The starting design is an antibody Fv set against the FAD-binding FR-type domain of the electron transfer subunit of dihydroorotate dehydrogenase B (NAD(+)) from Shouchella clausii.

Target sequence: KKQGRLTIVKQTEVARDSYELVLEGELVKHMSQPGQFLHVRVDESEDLLLRRPISIANIDPEKEQVTMIYRAGGAGTKRLAAQRVGTEVDVLGPLGQGFPL

Starting design: VH: DVQLQESGPSLVKPSQTLSLTCSVTGDSISNYRSSWIRKFPGNRLEYMGYVNSAGVTYYNPSLKSRISITRDTSKNQYYLDLNSVTTEDTATYYCANKGLAYWGQGTLVTVSA VL: DIVLTQSPATLSVTPGNSVSLSCRASQSIEKFLHWYQQKSHESPRLLIKFANQLMSGIPSRFSGSGSGTDFTLSINSVETEDFGMYFCQQYESRLRTFGGGTKLEIK

Computed backbone of the complex, before any changes:
């Protein structure tokens, strides 16, 4: 339940309309498990968060990086997929349930 | 294993720009945040700033008007430029990465007329 | 800036005895604290990350504890190779800061 800005350090189409997104920044140190979710907002001129949170696929604490895999099926995610490496995105998270912790 | 090594002049005159190179082997600088730290006489350590894996920088506010950190991914090197130095910038300068787990050997830079 | 205060400034110890080094933060840093050793003419060596996680290759006589504002590095049965400077470093904030160090010297 934290908010922060993360930098896109990699974004690769891994299948039709499916993207691997790697974000880097201070917020990552608060993320603990894959399966948690992040709400990602592409830029500050858009006041809306993405409609669907995107699940965390992997966390690398040493790199301060989080990896997410998502489908660019809606307007928000298509806009996210168009962003270049170096773009900062506003992120709310981590969110979501784990199994019994 | 990742290794880092600082290089550059050991003596810089006041008002000049201090320029250092960090050469990295064993992994790409595009994979990690790349930092500069300095240690003053008397053992005080100061974090100076970083360039992240996408080339975005962060600088210690106390240095923000004078510092620039850049990189050349094709040479696997990153750089420190510190402008308008004074004798108070005399220190051992270190490069470091992977959450400051790996450090270079350090290079002493003396600022003196 | 988050200030880290290390005490004592100098600690003299006979090999075989155990010691504890203190690092106190000016505000809570949770467990975002590293401990480093720096011997003469060497670069800092990361001993402990995240307050209490011993780095690979570091002898088990080293341990860390604490959270929030008060942190301790403990060395059980100090060996002659252990003397040198010890620094704590916080990474709760983007601006990393370091403690002033504790000099561990053999007596």
């Amino acid at each position: 339940k934290k908010q922060g800005r993360l930098t896109i350090v990699k974004q690769t189409e891994v299948a039709r309309d499916s993207y691997e997104l790697v974000l880097e920044g201070e917020l990552v140190k608060h993320m603990s498990q894959p399966g948690q979710f992040l709400h990602v907002r592409v830029d500050e001129s858009e006041d809306l968060l993405l409609r669907r949170p995107i699940s965390i696929a992997n966390i690398d604490p040493e790199k301060e990086q989080v990896t997410m895999i998502y489908r660019a099926g809606g307007a928000g995610t298509k806009r996210l997929a168009a962003q270049r490496v170096g773009t900062e995105v506003d992120v709310l998270g981590p969110l979501g349930q784990g199994f019994p912790l | 294993d990742v290794q880092l090594q600082e290089s550059g002049p050991s003596l810089v005159k006041p008002s000049q720009t201090l320029s250092l190179t960090c050469s990295v082997t064993g992994d790409s600088i595009s994979n990690y945040r790349s930092s500069w730290i300095r240690k003053f006489p008397g053992n005080r350590l100061e974090y100076m700033g970083y360039v992240n894996s996408a080339g975005v920088t962060y600088y210690n506010p106390s240095l923000k008007s004078r510092i620039s950190i850049t990189r050349d991914t094709s040479k696997n090197q990153y750089y420190l430029d510190l402008n308008s130095v004074t004798t108070e910038d005399t220190a051992t300068y270190y490069c470091a990465n992977k959450g400051l787990a790996y450090w270079g050997q350090g290079t002493l830079v003396t600022v003196s007329a | 800036d988050i200030v880290l205060t290390q005490s004592p400034a100098t600690l003299s110890v006979t090999p075989g005895n155990s010691v504890s080094l203190s690092c106190r933060a000016s505000q809570s840093i949770e467990k975002f604290l590293h401990w480093y050793q720096q011997k003469s003419h060497e670069s800092p060596r990361l001993l402990i990350k995240f307050a209490n996680q011993l780095m690979s290759g570091i002898p088990s006589r080293f341990s860390g504890s604490g959270s929030g504002t008060d942190f301790t590095l403990s060395i059980n049965s100090v060996e002659t190779e252990d003397f040198g400077m010890y620094f704590c470093q916080q990474y709760e904030s983007r601006l990393r800061t370091f403690g002033g160090g504790t000099k561990l010297e053999i007596k």

Binding has not been measured; every structure and effect here comes from a prediction model. Numbering is sequential along each chain, and residues not marked VH or VL belong to the target.

At the centre, VH Arg33 and VL Arg96 each form salt bridges with target Glu26 and Glu64. On one side, VL Phe32 lies against the helical residues Lys29 and His30. On the other, VH Asn52 and VH Ser53 hydrogen-bond to the target's strands. Each round mutates the best design so far, called the template.

Problem 1: VL Phe32, in CDR-L1, rests on Lys29 and His30, while VL Glu92, in CDR-L3, has a backbone hydrogen bond to Lys29. What does VL Phe32Pro + VL Glu92Ile do?

Solution: The predicted effect is strongly negative, and the variant cannot be placed reliably on the target. Proline removes the aromatic ring and may distort the loop, though either mutation could be responsible.

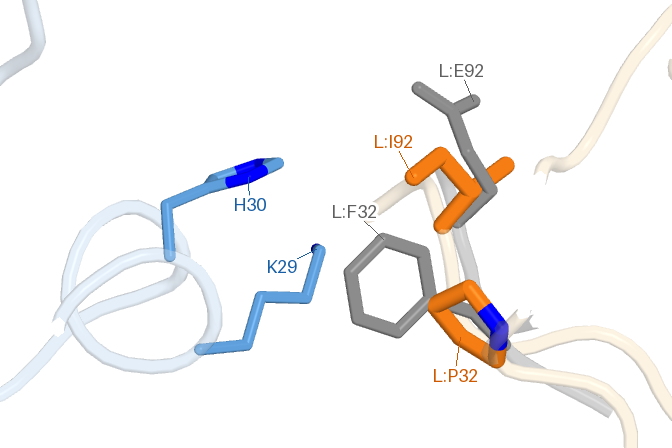
VL Phe32Pro + VL Glu92Ile overlaid on the template's pose, with old side chains gray, new ones orange, and target Lys29 and His30 blue. Here and below, any dashes link polar atoms that lie close in one sampled model; some don't hold up in repeat predictions, and the text doesn't count them.

Problem 2: VH Arg33, in CDR-H1, pairs with Glu26 and Glu64, and VL Phe32 covers Lys29 and His30. How does VH Arg33Ser + VL Phe32Lys fare?

Solution: It is expected to be a much weaker binder, with no dependable pose. Serine cannot replace the salt bridges, and the new lysine may be repelled by Lys29.

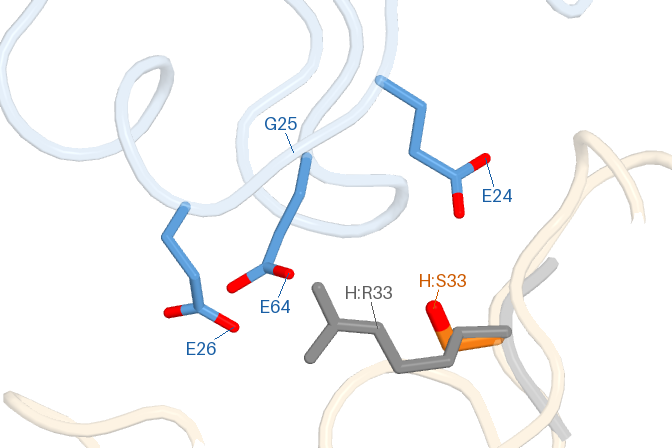
VH Arg33Ser overlaid on the template's pose, with target Glu24, Glu26 and Glu64.

Problem 3: VH Asn31 only grazes Lys63 and Gln65, whereas VL Phe32 lies against Lys29 and His30. What follows from VH Asn31Trp + VL Phe32Trp?

Solution: The pair is expected to hurt badly. Both tryptophans keep the old contacts, VH Arg33 gains a salt bridge to Glu24, and VL Arg96 is no longer near the like charge of Lys29. These contacts do not explain the loss.

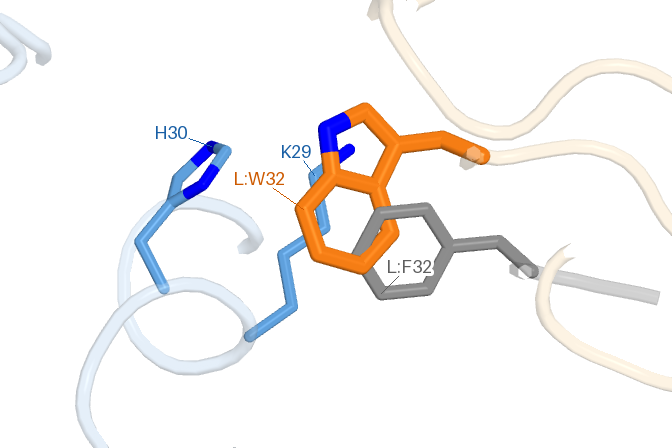
VL Phe32Trp beside target Lys29 and His30.

Problem 4: VH Asn52, in CDR-H2, hydrogen-bonds to Thr7, and VL Phe32 meets Lys29 and His30. What is the effect of VH Asn52Ile + VL Phe32Trp?

Solution: A far weaker binder is expected, and its position is uncertain. Isoleucine has no side-chain group to bond with Thr7, and tryptophan may fit the helix less well than phenylalanine.

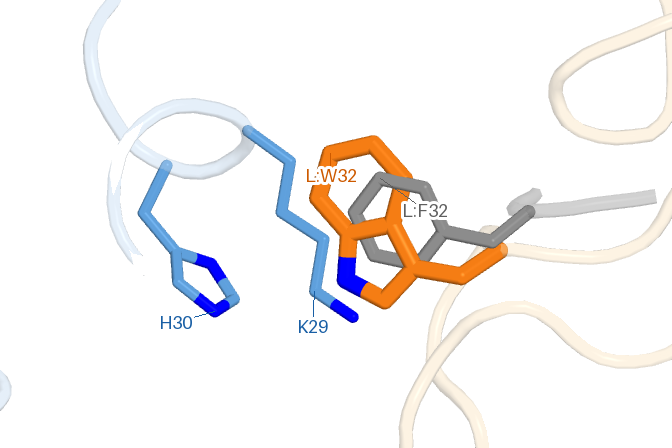
VL Phe32Trp, with target Lys29 and His30 drawn.

Problem 5: VL Arg94, in CDR-L3, leans on Glu26, as VL Phe32 does on Lys29 and His30. Does VL Phe32Leu + VL Arg94Thr help or hurt?

Solution: It is expected to hurt greatly, and no trustworthy pose emerges. Leucine is hydrophobic but lacks a flat ring, which may matter here; the shorter threonine may also give up contact with Glu26.

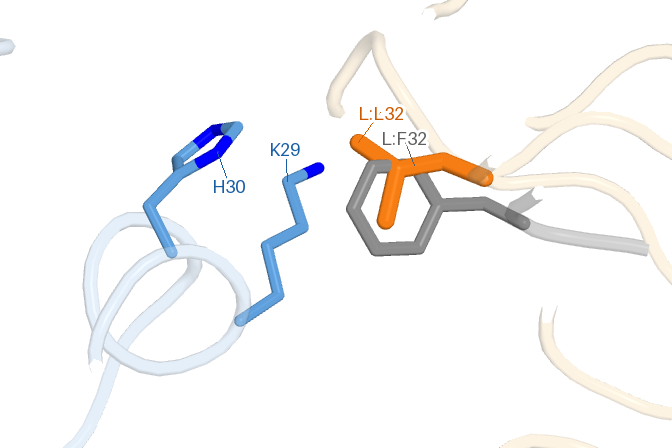
VL Phe32Leu next to target Lys29 and His30.

Problem 6: VH Tyr32 rests against Lys63, and VL Phe32 against Lys29 and His30. What happens with VH Tyr32Leu + VL Phe32Glu?

Solution: The predicted effect is large and negative. VL Glu32 forms a salt bridge with Lys29 but leaves His30, and VH Leu32 finds no stable partner. Other contacts appear, including VL Phe50 against Lys29, while VL Glu92 loses its backbone hydrogen bond. A charge pair seems a poor substitute for a ring that covers both helical residues.

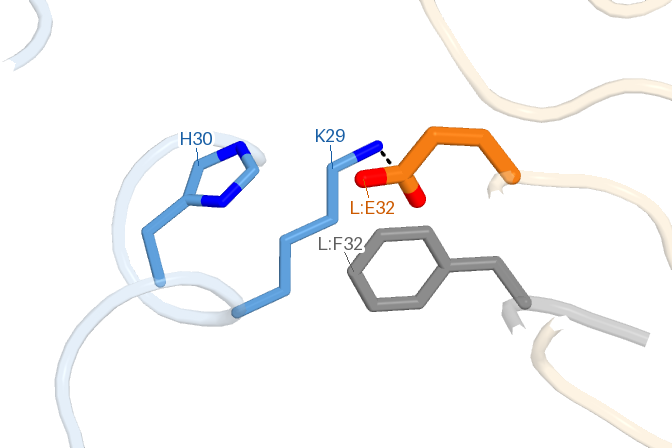
VL Phe32Glu with target Lys29 and His30.

Problem 7: VL Arg96 bridges to Glu26 and Glu64 near the positive Lys29, and VL Phe32 touches Lys29 and His30. How does VL Phe32Leu + VL Arg96Lys compare with the template?

Solution: This variant is expected to be a much weaker binder, and its contacts cannot be read with confidence. Lysine keeps the charge but may not span two carboxylates as arginine's broad tip does. The missing ring could equally be the cause.

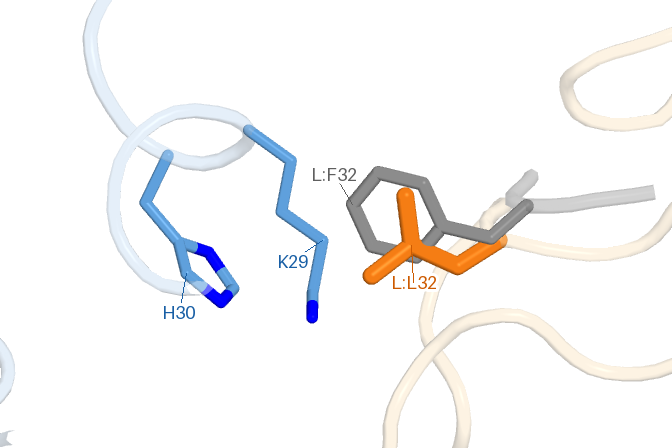
VL Phe32Leu near target Lys29 and His30.

Problem 8: VH Ser53 hydrogen-bonds to Glu24 and Gln65, while VL Phe32 sits on Lys29 and His30. What comes of VH Ser53Thr + VL Phe32Leu?

Solution: A strongly negative effect is predicted, with no settled pose. Threonine's extra methyl may crowd the target strands, but VL Phe32Leu, shared with rounds 5 and 7, could account for the loss.

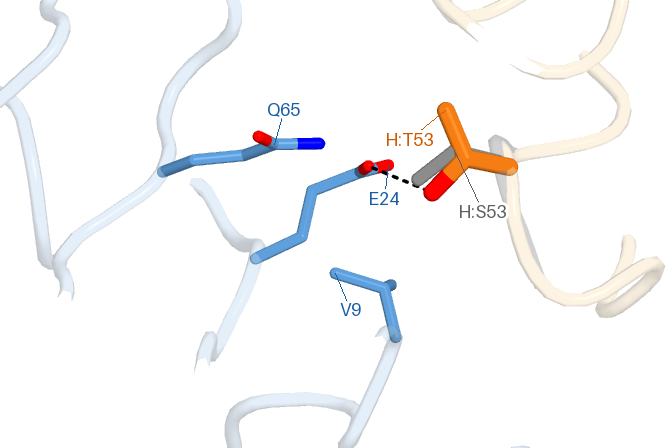
VH Ser53Thr among target Val9, Glu24 and Gln65.

Problem 9: VH Ala54 brushes Thr7, Ile8, Val9, Val85 and Gly86, and VL Arg94 lies against Glu26. What does VH Ala54Gly + VL Arg94Glu do?

Solution: It is expected to help, and the variant becomes the template. VH Gly54 keeps the same light contacts, while VH Asn52 and VH Val56 now press on Thr7 and VH Ser53 on Val9. VL Glu94 stays against Glu26 despite their like charges, and VL Glu92 loses its backbone bond to Lys29. Glycine may let CDR-H2 settle closer, although neither mutation is tested alone.

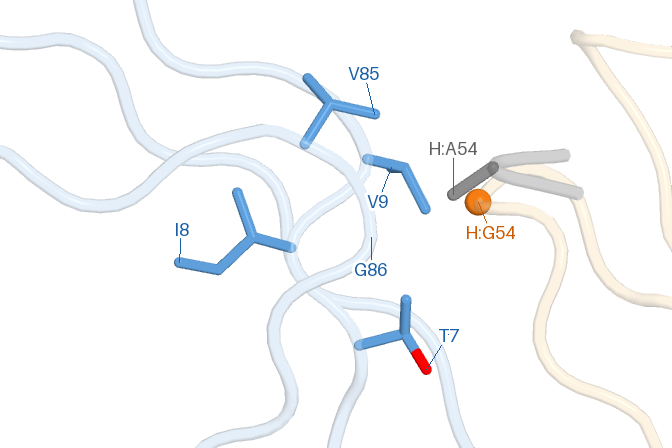
VH Ala54Gly with target Thr7, Ile8, Val9, Val85 and Gly86.

Problem 10: VH Asn31 skims Lys63 and Gln65. VH Ser53 now touches Val9 and hydrogen-bonds to Glu24 through both backbone and side chain. How does VH Asn31Trp + VH Ser53Asn fare?

Solution: It is expected to be a far weaker binder, with no reliable placement. Both side chains grow, and asparagine may be too large for the space beside Val9. VH Asn31Trp, also present in round 3, is another suspect.

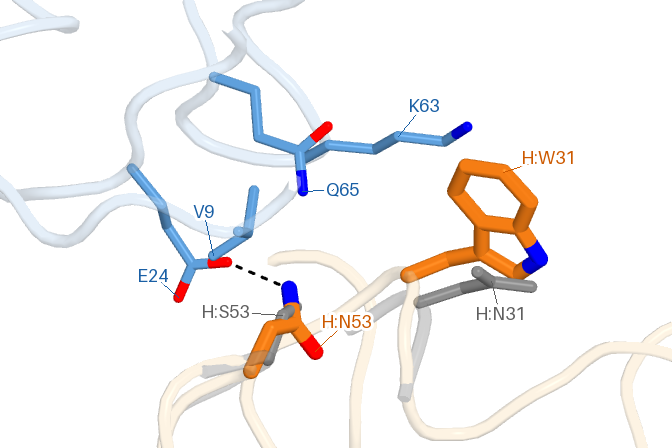
VH Asn31Trp + VH Ser53Asn with target Val9, Glu24, Lys63 and Gln65.

Problem 11: VH Ser53 contacts Val9 and Glu24, and VH Gly99, in CDR-H3, hardly reaches Glu62. What is the effect of VH Ser53Ala + VH Gly99Leu?

Solution: The predicted effect is positive, and both mutations enter the template. VH Ala53 gives up the side-chain hydrogen bond but keeps the backbone bond to Glu24 and the contact with Val9. VH Leu99 lies against Glu64, VH Asn31 gains a backbone hydrogen bond to Gln65, and VH Arg33 adds a salt bridge to Glu24. Leucine plausibly fills space that glycine leaves empty, and the serine hydroxyl appears dispensable in this combination.

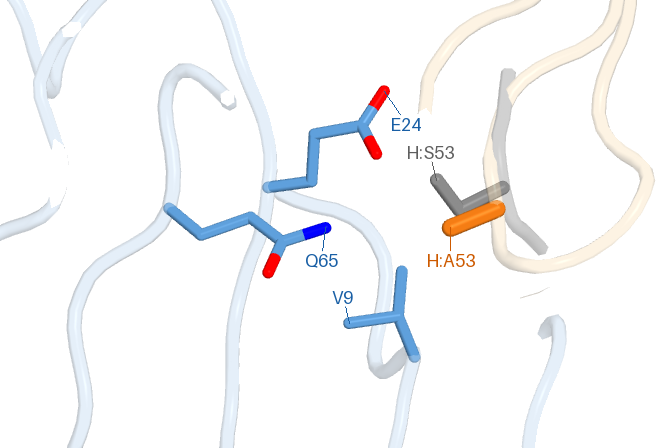
VH Ser53Ala beside target Val9, Glu24 and Gln65.

Problem 12: VH Tyr32 leans on Lys63, and VH Val56, in CDR-H2, on Glu88. What follows from VH Tyr32Leu + VH Val56Leu?

Solution: A stronger binder is expected, and it becomes the template. VH Leu32 holds on to Lys63, while VH Leu56 reaches both Thr7 and Glu88. VH Asp27 gains a salt bridge with Lys63, and VH Arg33 now also presses on Glu64. The longer reach of VH Leu56 may contribute. Since VH Tyr32Leu is accommodated here, suspicion for round 6 shifts toward VL Phe32Glu, though the templates differ.

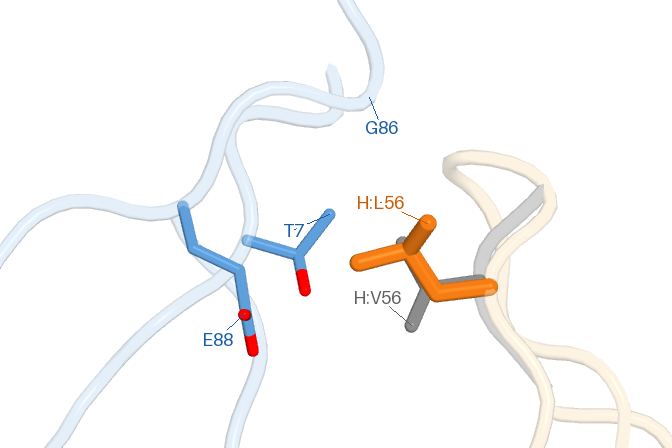
VH Val56Leu with target Thr7, Gly86 and Glu88.

Problem 13: VH Arg33 now forms salt bridges with Glu24, Glu26 and Glu64, and VL Glu30, in CDR-L1, with Lys2. Does VH Arg33Val + VL Glu30Ala help or hurt?

Solution: The pair is expected to hurt severely. VH Val33 touches only Glu24, VL Ala30 makes no lasting contact, and VH Asn52 stops pressing on Thr7. The likeliest cause is the removal of a positive charge from the cluster of glutamates.

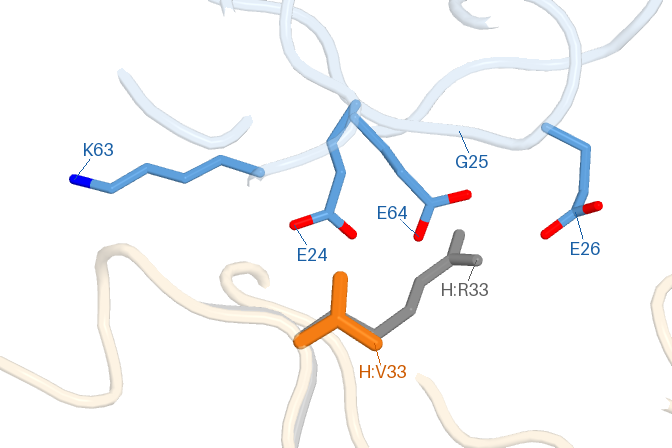
VH Arg33Val with target Glu24, Glu26, Lys63 and Glu64.

Problem 14: VL Glu30 pairs with Lys2, and VL Glu94 sits against the like-charged Glu26. What happens with VL Glu30Gly + VL Glu94Val?

Solution: The predicted effect is about neutral, so the template stays. The Lys2 salt bridge goes, VL Val94 touches Glu26 without the like charge, and VH Asn52 gains a hydrogen bond to Glu24. Either the changes offset one another or both are minor. The Lys2 bridge thus looks expendable, which points to VH Arg33Val as the main cost in round 13.

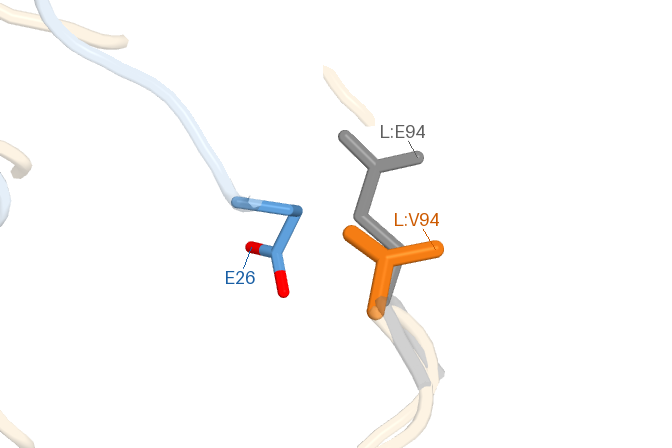
VL Glu94Val next to target Glu26.

Problem 15: VL Phe32 still covers Lys29 and His30, and VL Arg96 still pairs with Glu26 and Glu64. How does VL Phe32Leu + VL Arg96Ser fare on this template?

Solution: It is expected to be a much weaker binder, and its pose is unresolved. Serine has neither the charge nor the reach of arginine, and the gains in VH apparently cannot make up for losing the ring and the salt bridges together.

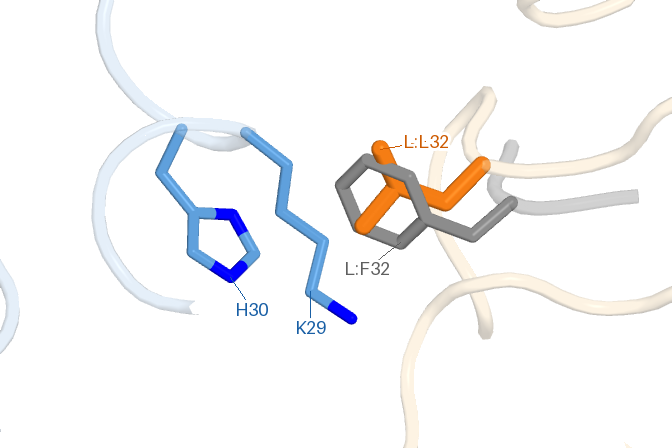
VL Phe32Leu alongside target Lys29 and His30.

Problem 16: VH Leu56 spans Thr7 and Glu88. VL Tyr91, in CDR-L3, lies against Glu64, hydrogen-bonds to it, and has a backbone hydrogen bond to Lys29. What does VH Leu56Val + VL Tyr91Lys do?

Solution: The predicted effect is negative. VL Lys91 keeps the backbone bond and forms salt bridges with Glu26 and Glu64, but puts its charge near Lys29. VH Val56 only grazes the target, and VH Leu99 loses its contact with Glu64. The new salt bridges seem not to repay the lost packing.

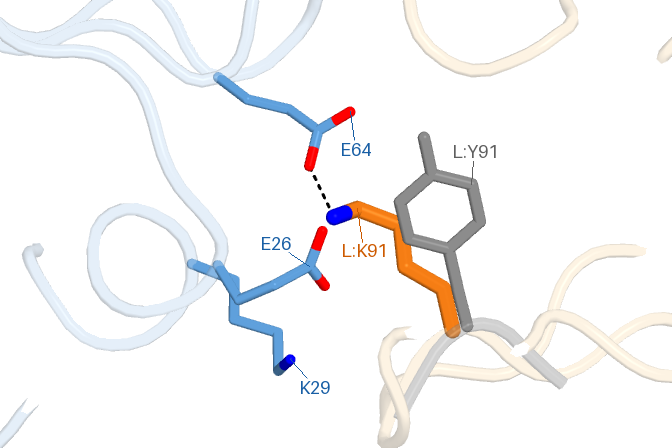
VL Tyr91Lys among target Glu26, Lys29 and Glu64.

Problem 17: The framework residue VL Lys49 forms a salt bridge with Glu62, and VL Ser93, in CDR-L3, just brushes Glu26. What comes of VL Lys49Tyr + VL Ser93Lys?

Solution: Predicted binding is essentially unchanged, and the template is kept. VL Tyr49 has no consistent partner, and VL Lys93 scarcely meets Glu26. Both positions appear peripheral.

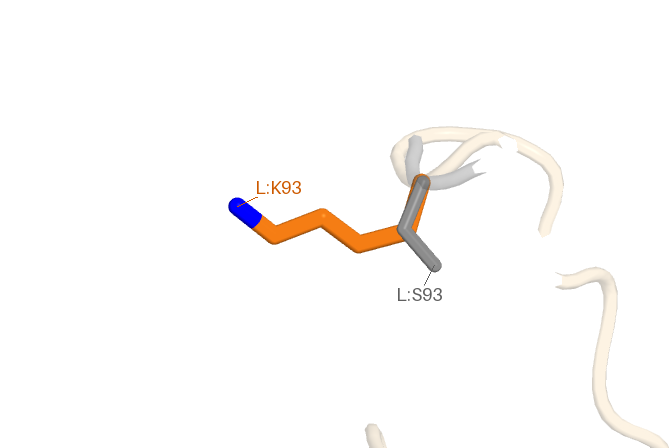
VL Ser93Lys, with no target residue near enough to draw.

The best design is the template from round 12, which is expected to be a much stronger binder than the start. It carries VH Tyr32Leu + VH Ser53Ala + VH Ala54Gly + VH Val56Leu + VH Gly99Leu + VL Arg94Glu.

Final design: VH: DVQLQESGPSLVKPSQTLSLTCSVTGDSISNLRSSWIRKFPGNRLEYMGYVNAGGLTYYNPSLKSRISITRDTSKNQYYLDLNSVTTEDTATYYCANKLLAYWGQGTLVTVSA VL: DIVLTQSPATLSVTPGNSVSLSCRASQSIEKFLHWYQQKSHESPRLLIKFANQLMSGIPSRFSGSGSGTDFTLSINSVETEDFGMYFCQQYESELRTFGGGTKLEIK

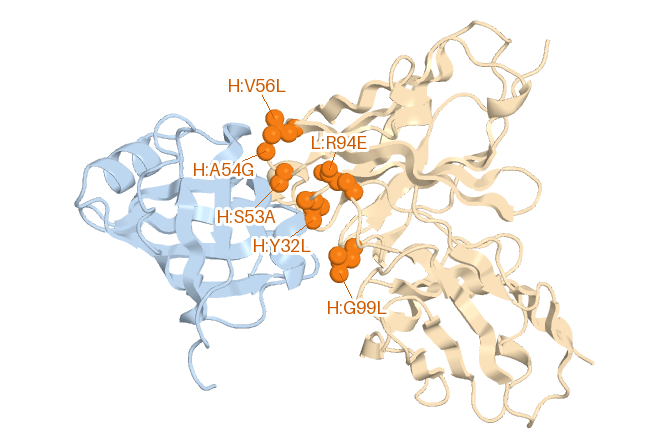
The whole final complex, with the target pale blue, the binder pale orange, and side chains that differ from the start as orange spheres.

Against this target, the predictions favor arginines at VH 33 and VL 96, facing the acidic cluster of Glu24, Glu26 and Glu64, with VL Tyr91 bonding to Glu64 beside them. They also favor phenylalanine at VL 32, across Lys29 and His30. Every variant that replaces it is expected to be far weaker, although each carries a second mutation.

Around this core, the favored pattern is small residues at VH 53 and VH 54 near Val9, with VH Asn52 bonding to Thr7. Leucines suit VH 32, VH 56 and VH 99, where they can lie along the carbon portions of polar target side chains. These gains arrive in pairs, so individual shares are uncertain.

The outlying salt bridges to Lys2 and Glu62 look optional, and VL 94 accepts glutamate or valine. The predictions argue against replacing the central arginines or VL Phe32, adding bulk at VH 31 or VH 53, and trading close packing for an extra charge pair.